Fitting a helical minibinder to a Copia-like domain

The chemical problem here is to cover a largely helical surface on which leucine, methionine, valine and aromatic side chains lie among asparagines, glutamine and charged groups. A binder has to bury the greasy parts without stranding the polar ones. The target is the retrotransposon Copia-like N-terminal domain-containing protein of Pseudogymnoascus sp. WSF 3629, and the binder has 79 residues.

Target sequence: MSTERFLANLKSQEKLKGSANYLSWKRRIEQTLAQASVLEYALGIEKGVKPITFLPNEKLGIGSKESVYIIWFTGNAHAYSIIEATCRSETIETIRLTVDASEAWKLLQNRYEGKGNFVLTKGFDDWHALSLDPEDIAAFNIRFKNINSQLSGAGLDVPPVMSMLHYLNVVQATFPN

Starting binder: SDDDDDLTPSEAIEIALEEFEQFYRKLRRSSSPSERRRKIRVARDRFEEVYAKLRSGRVGLSPREFLDFSRSVFAELVD

Backbone model:
């Protein structure tokens, strides 16, 4: 099956709607990830464990010339695209706070398995509602740090670059062209 | 002067926010409204560029590398 047809088949399937279809969605997507040999990246196990270092393999005493990070990233990106292709648009915006497939997978579990996680839901609401009073940057920074702590405590560690990008988007919005 | 090689992602973002606050206050004291808007836009664009590289798989960024990058952006724009 070609890559184009594979993705088209994924996009035509019933998307994750919420807690009501989470378990059936999860079983189907786990099978899809396994068939693509990338399930371990969604689970964060075995070859799917994110490397500690970005050094080339030869500097680590490993036989491959390709870096451990690049090999891991390729599988991770594939797993992430499969997960993303089967989510509704509002869910996609939420998982864009992650870059790793295992983080996205855990986020969806925390949010939709059972009744969800109130702390995570409130953290997302606060994240998207964030605004700056230009006269009180200190209060803004306290709110931003508290939101990151809420998300982290609920299992979502937003990467620093993404955190800073969102932060600067909010600051920029205070000063329109 | 302290060595922060054991920096966590959370610590890195917190330090970056404190340093941005200092940068922001300098902008408000010493820059015209148009210059403030420009510098904030440039800073934002620098982080978006790195984000795009992270998403493409070209680079990984440790907490220390993130903080060093943030400092270089703010230092470049203070002048």
């Amino acid at each position: 099956m070609s890559t184009e047809r594979f993705l088209a088949n994924l996009k035509s399937q019933e998307k994750l709607k919420g807690s009501a279809n989470y378990l059936s969605w999860k079983r189907r997507i786990e099978q899809t990830l396994a068939q693509a040999s990338v399930l371990e990246y969604a689970l964060g196990i075995e070859k799917g464990v994110k490397p500690i270092t970005f050094l080339p393999n030869e500097k680590l005493g490993i036989g491959s010339k390709e870096s451990v990070y690049i090999i891991w990233f390729t599988g991770n990106a594939h797993a992430y695209s499969i997960i993303e292709a089967t989510c509704r648009s509002e869910t996609i915006e939420t998982i864009r706070l992650t870059v790793d497939a295992s983080e996205a997978w855990k986020l969806l579990q925390n949010r939709y398995e059972g009744k969800g996680n109130f702390v995570l839901t409130k953290g997302f609401d606060d994240w998207h509602a964030l605004s700056l009073d230009p006269e009180d940057i200190a209060a803004f920074n306290i709110r931003f740090k508290n939101i990151n702590s809420q998300l982290s405590g609920a299992g979502l560690d937003v990467p620093p670059v993404m955190s800073m990008l969102h932060y600067l988007n909010v600051v920029q919005a205070t000063f329109p062209n | 002067s302290d060595d922060d090689d054991d920096l966590t992602p959370s610590e890195a973002i917190e330090i970056a926010l404190e340093e941005f606050e200092q940068f922001y206050r300098k902008l408000r004291r010493s820059s015209s409204p148009s210059e403030r808007r420009r510098k904030i836009r440039v800073a934002r664009d620098r982080f978006e560029e790195v984000y795009a590289k992270l998403r493409s798989g070209r680079v990984g960024l440790s907490p220390r590398e993130f903080l060093d990058f943030s400092r270089s952006v703010f230092a470049e724009l203070v002048d």

The binder meets the target mainly through its second and third helices. All structures and binding effects described here are computed, and none is an experimental finding.

1. The first replacement is F66→W, in the binder's fourth helix, where phenylalanine rests against the target's P160, V161 and M164. The binder's predicted grip loosens, and the starting design remains the running best. Tryptophan meets the same residues, while binder I13 trades target S163 and M164 for P160. The larger ring may disturb the neighbouring packing without reaching anything new.

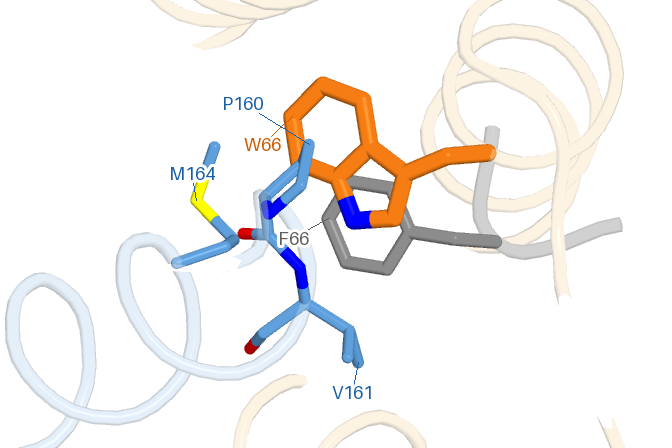
F66→W beside target P160, V161 and M164, with the old side chain gray, the new one orange and the target's residues blue. These views use one predicted model apiece and draw its polar contacts as dashes; the text goes by what most predictions agree on, which may be fewer bonds.

2. In the binder's third helix, I40→A shortens a side chain that lies against target V171, Q172 and F175. The replacement sharply reduces predicted affinity. Alanine still touches Q172 and F175 but no longer reaches V171, and binder I13 shifts as before. A methyl group is probably too small to fill this mostly nonpolar space.

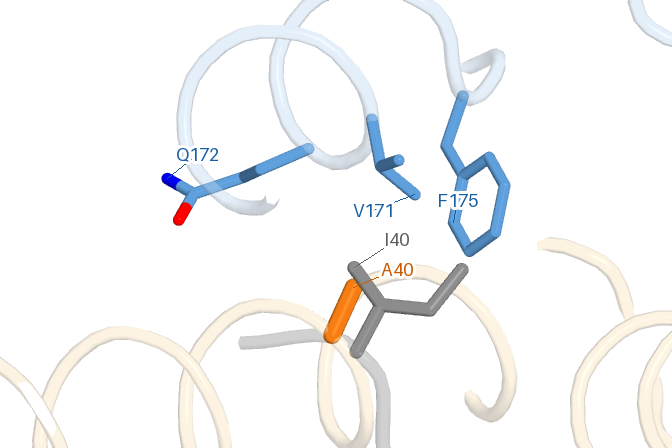
I40→A with target V171, Q172 and F175.

3. Further along that helix, V50→D changes a residue that touches target V161. Were the binder to take it on, the expected result would be a loss of binding. Aspartate stays against V161, but a valine side chain offers a carboxylate no hydrogen bond, so the likely cost is water shed without compensation.

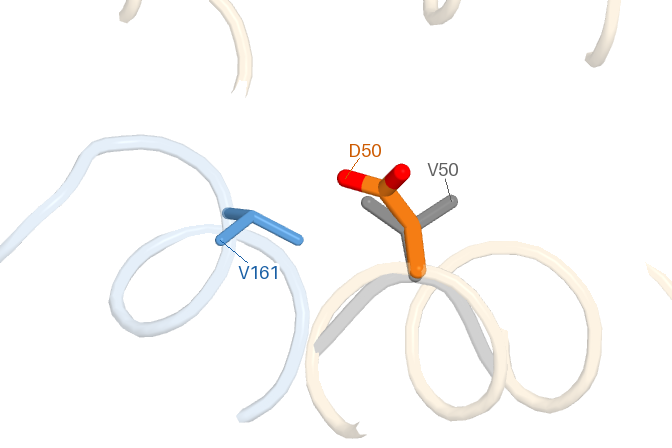
V50→D near target V161, with the old binder laid onto the new pose.

4. I13→L, in the binder's second helix, moves the branch point of a side chain that contacts target S163 and M164. Carrying it, the binder is predicted to bind better, and this design becomes the running best. Leucine keeps only S163, while binder R28 settles against target P134. These contacts do not readily explain the gain, though leucine does generally suit a helix better than the β-branched isoleucine.

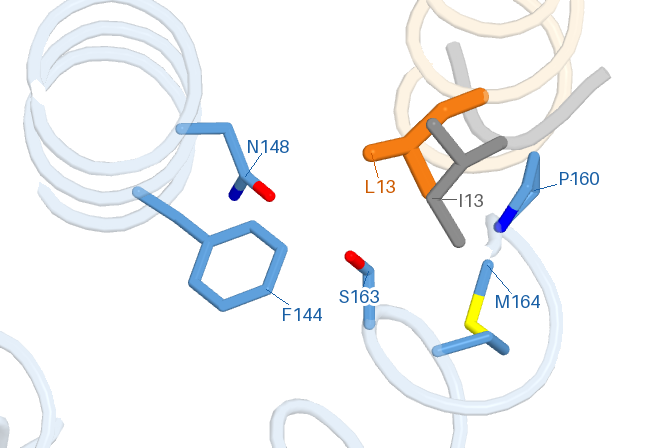
I13→L among target F144, N148, P160, S163 and M164.

5. With L13 in place, R28→A trims a second-helix arginine that lies against target P134, hydrogen-bonds to its backbone and forms a salt bridge with E135. The modelled interface is about as strong as before, and the running best is unchanged. Alanine makes no lasting contact with the target. The arginine's interactions may only just repay the cost of ordering a flexible side chain and drawing it out of water.

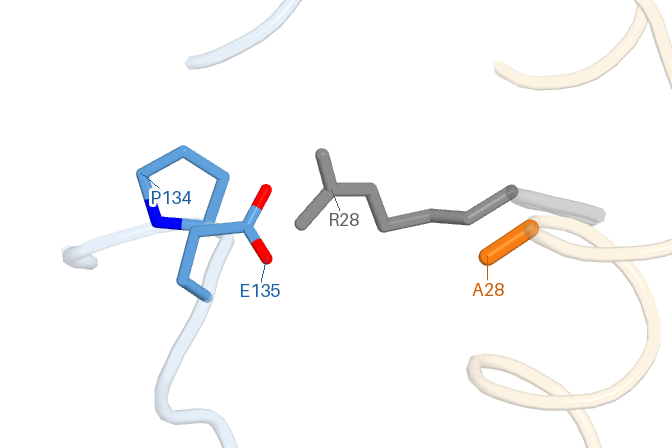
R28→A beside target P134 and E135.

6. Also in the binder's second helix, E21→L replaces a glutamate that leans on target I137 and A138 and hydrogen-bonds to N141. This is predicted to be highly detrimental to binding. Leucine retains only I137. Binder Y24 also loses target L132 and its hydrogen bond to the P134 backbone, and binder R28 no longer rests on P134. The glutamate's bond to N141 may therefore help hold this stretch of helix in register, which leucine cannot do.

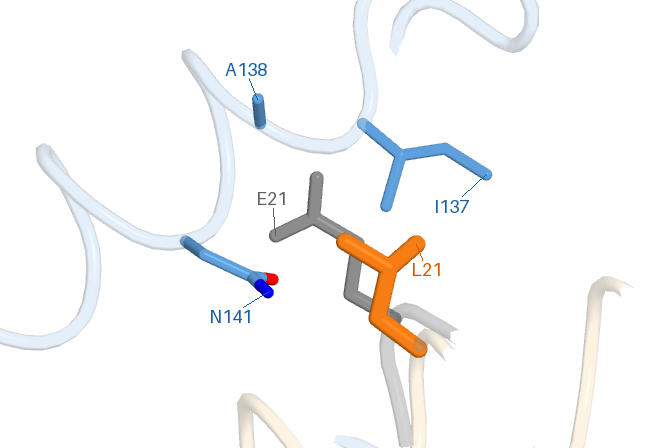
E21→L with target I137, A138 and N141.

7. I40→E puts a carboxylate where the binder's isoleucine meets target V171, Q172 and F175. The predicted grip is greatly loosened. No reliable bound arrangement emerges, so new contacts cannot be assigned. Taken with the alanine result, this suggests that the position needs both bulk and nonpolar character.

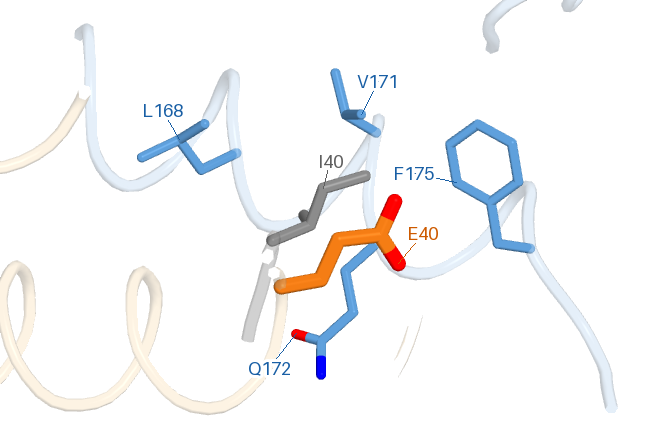
I40→E, laid onto the earlier design's pose, with target L168, V171, Q172 and F175.

8. R44→S shortens a third-helix arginine that runs along target L165, L168 and N169 and hydrogen-bonds to the asparagine. The replacement reduces computed affinity. Serine still bonds to N169, but the packing is gone. Much of the arginine's value thus seems to lie in its long stem, whose methylene groups cover the leucines.

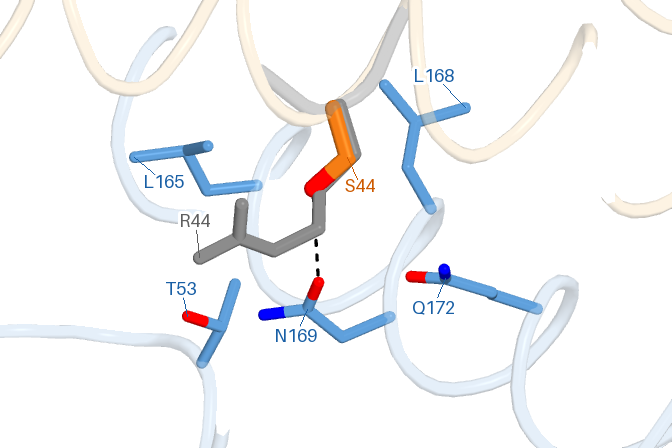
R44→S near target L165, L168 and N169, with the old binder laid onto the new pose.

9. F20→Y adds a hydroxyl to a second-helix ring seated against target Y167, L168 and V171. Were the binder to adopt it, little change in binding would be expected, so the running best keeps phenylalanine. Tyrosine holds those contacts and adds I137 and M164. Elsewhere, binder L13 reaches target M164 and binder R58 reaches target F73, while binder V50 leaves V161. There is apparently room for the hydroxyl, but it finds no hydrogen bond across the interface.

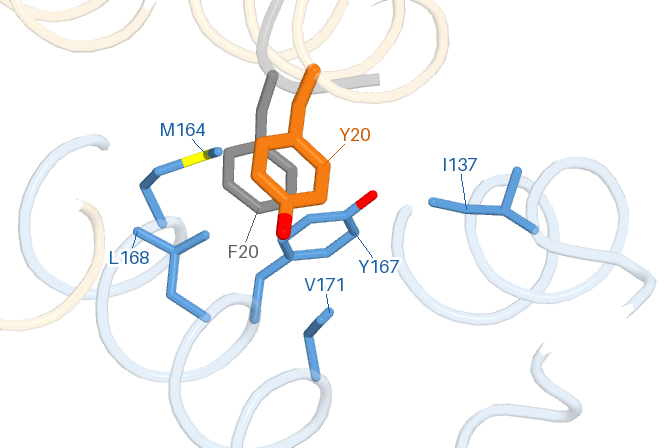
F20→Y among target I137, M164, Y167, L168 and V171.

10. A turn further on, Y24→F removes a hydroxyl. The binder's tyrosine touches target L132, I137, V171 and F175 and hydrogen-bonds to the backbone of P134. With phenylalanine, the binder is predicted to bind worse than the running best. The ring keeps I137, V171 and F175 and now rests on P134, but L132 and the hydrogen bond are lost. This hydroxyl probably matters because it has a backbone partner right beside a well-packed ring.

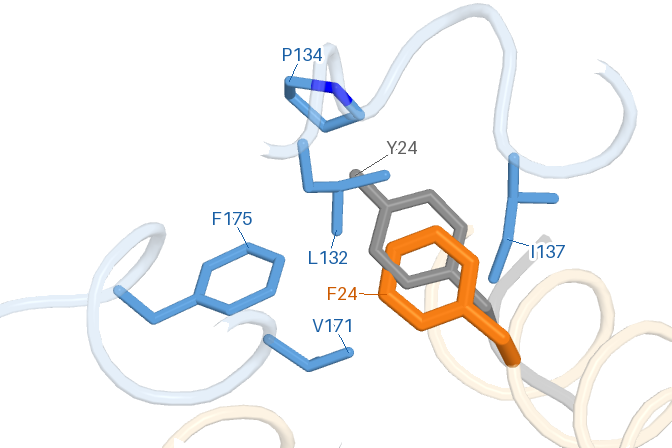
Y24→F with target L132, P134, I137, V171 and F175.

11. F20→L puts an aliphatic side chain in place of the binder's ring against target Y167, L168 and V171. The modelled interface weakens greatly. Leucine touches M164, Y167 and L168 but misses V171. Binder L17 loses a backbone hydrogen bond to target N141, although binder R25 picks up I137. Since tyrosine is tolerated, the site appears to need the reach and flat face of an aromatic ring as well as hydrophobicity.

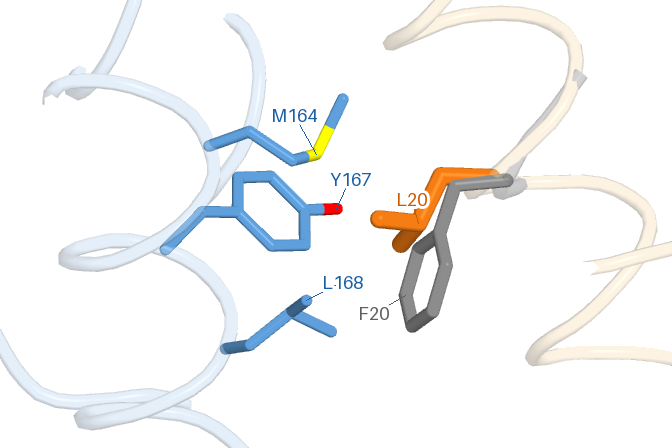
F20→L with target M164, Y167 and L168, the old binder laid onto the new pose.

12. Near the start of the binder's third helix, R36→V replaces an arginine that only grazes target F175. This is predicted to be beneficial for binding, and the design with L13 and V36 becomes the running best. Valine sits against F175, and binder R28, P33 and R37 gain contacts with target F175, P176 and Q172, respectively. A compact nonpolar group plausibly suits the phenyl ring and lets this end of the binder settle closer.

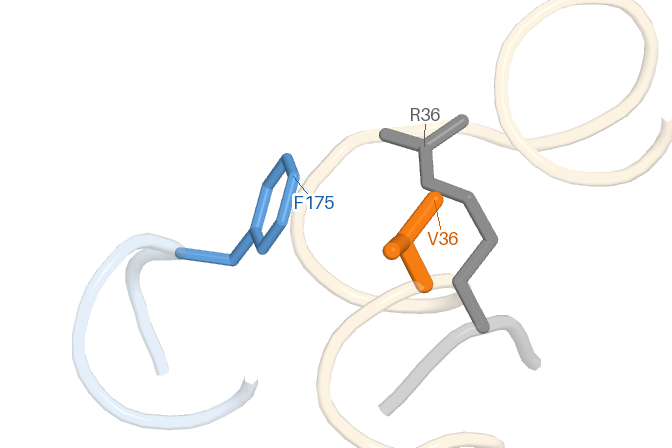
R36→V beside target F175.

13. G60→R adds a long, charged side chain to a binder loop, where glycine has no persistent contact with the target. The predicted grip stays much as it was, and the replacement is not kept. Arginine finds no steady partner either, and presumably remains in solvent.

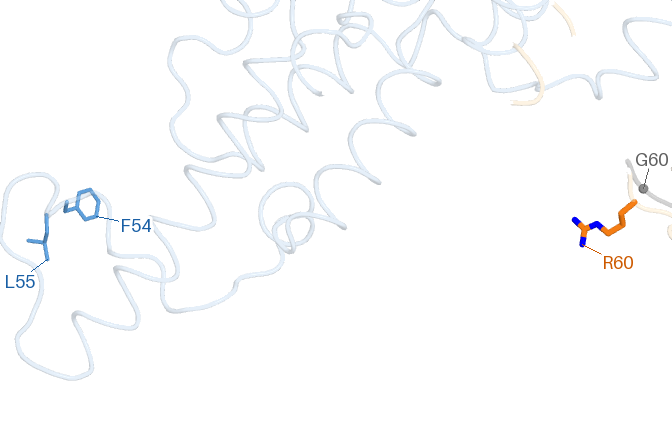
G60→R with target F54 and L55.

14. G60→Y places an aromatic ring at the same unengaged loop position. The replacement is essentially neutral for predicted affinity, and glycine stays. Tyrosine does reach target F54, but a contact this far from the main patch may bury too little to count.

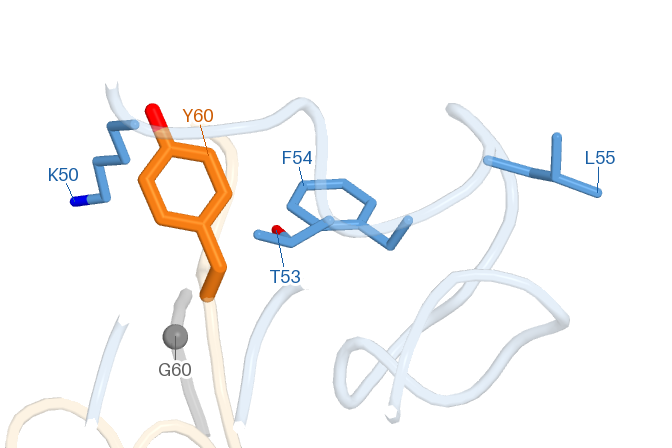
G60→Y with target K50, T53, F54 and L55.

15. R28→H revisits the binder arginine, which now touches target F175 as well as P134, and still bonds to the P134 backbone and pairs with E135. Were the binder to take on histidine, the model would expect no real change in binding, so arginine remains. Histidine preserves the packing and the backbone bond, with a hydrogen bond to E135 in place of the salt bridge, and binder Y24 gains P134. As with alanine, the salt bridge appears dispensable.

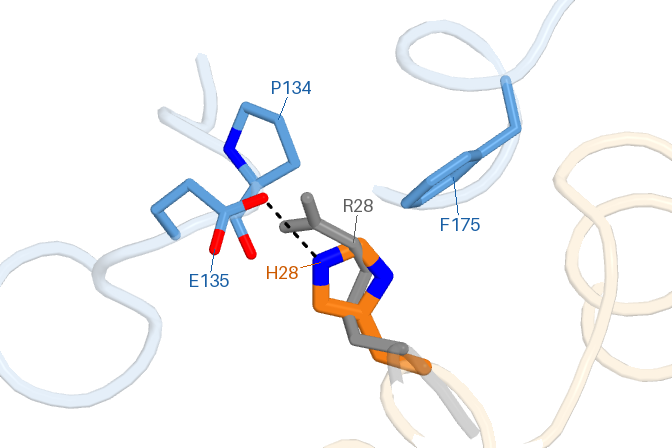
R28→H with target P134, E135 and F175.

16. Y51→K changes a third-helix tyrosine that lies over target M162 and L165 and hydrogen-bonds to the backbone of R96. Carrying lysine, the binder is predicted to bind like the running best, which stands. Lysine keeps M162 and L165 but loses the hydrogen bond. Binder F47 gains target L165, binder Y24 gains P134, and binder R55 comes close to the like charge of target R96. The lysine's hydrocarbon stem probably substitutes adequately for the ring.

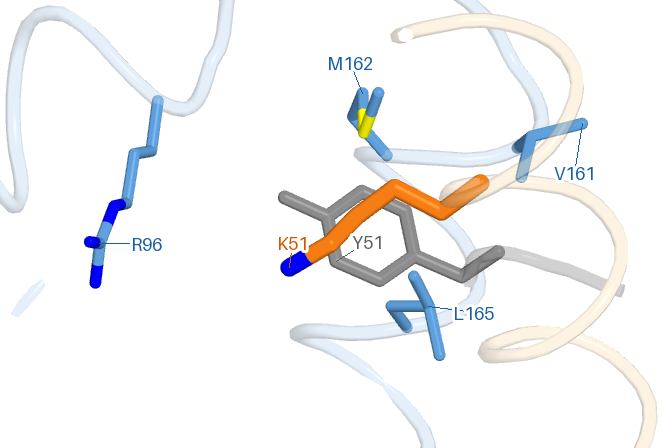
Y51→K with target R96, V161, M162 and L165.

The best design overall carries I13→L and R36→V. It is predicted to bind better than the starting binder, and its interface is modelled with confidence.

Final binder: SDDDDDLTPSEALEIALEEFEQFYRKLRRSSSPSEVRRKIRVARDRFEEVYAKLRSGRVGLSPREFLDFSRSVFAELVD

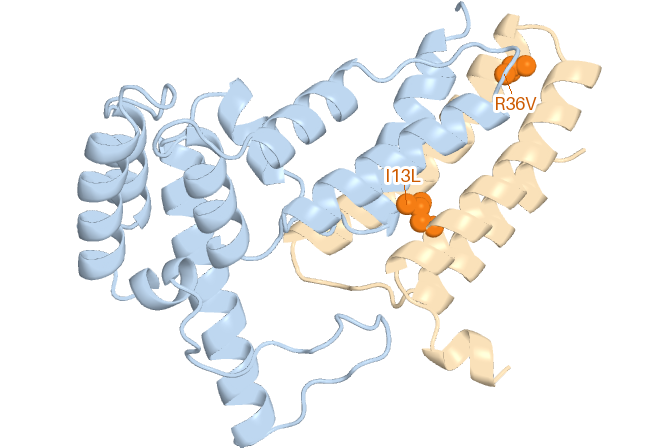
The whole final complex, with the target pale blue, the binder pale orange and the side chains that differ from the start as orange spheres.

The predictions favor a binder that closely covers the target's nonpolar surface from V161 to F175. That means an aromatic ring at binder position 20 against Y167, L168 and V171, a bulky aliphatic group at 40, and a long side chain at 44 over L165 and L168. They also favor valine over arginine at 36, beside F175, and leucine over isoleucine at 13. The polar groups most worth keeping are binder E21, directed at target N141, and the hydroxyl of binder Y24, directed at the P134 backbone. Binder positions 28, 51 and 60 tolerate the replacements tried, with no predicted gain. The changes to avoid are a carboxylate at 40 or 50, a smaller side chain at 20, 40 or 44, tryptophan at 66, and a purely nonpolar residue at 21 or 24.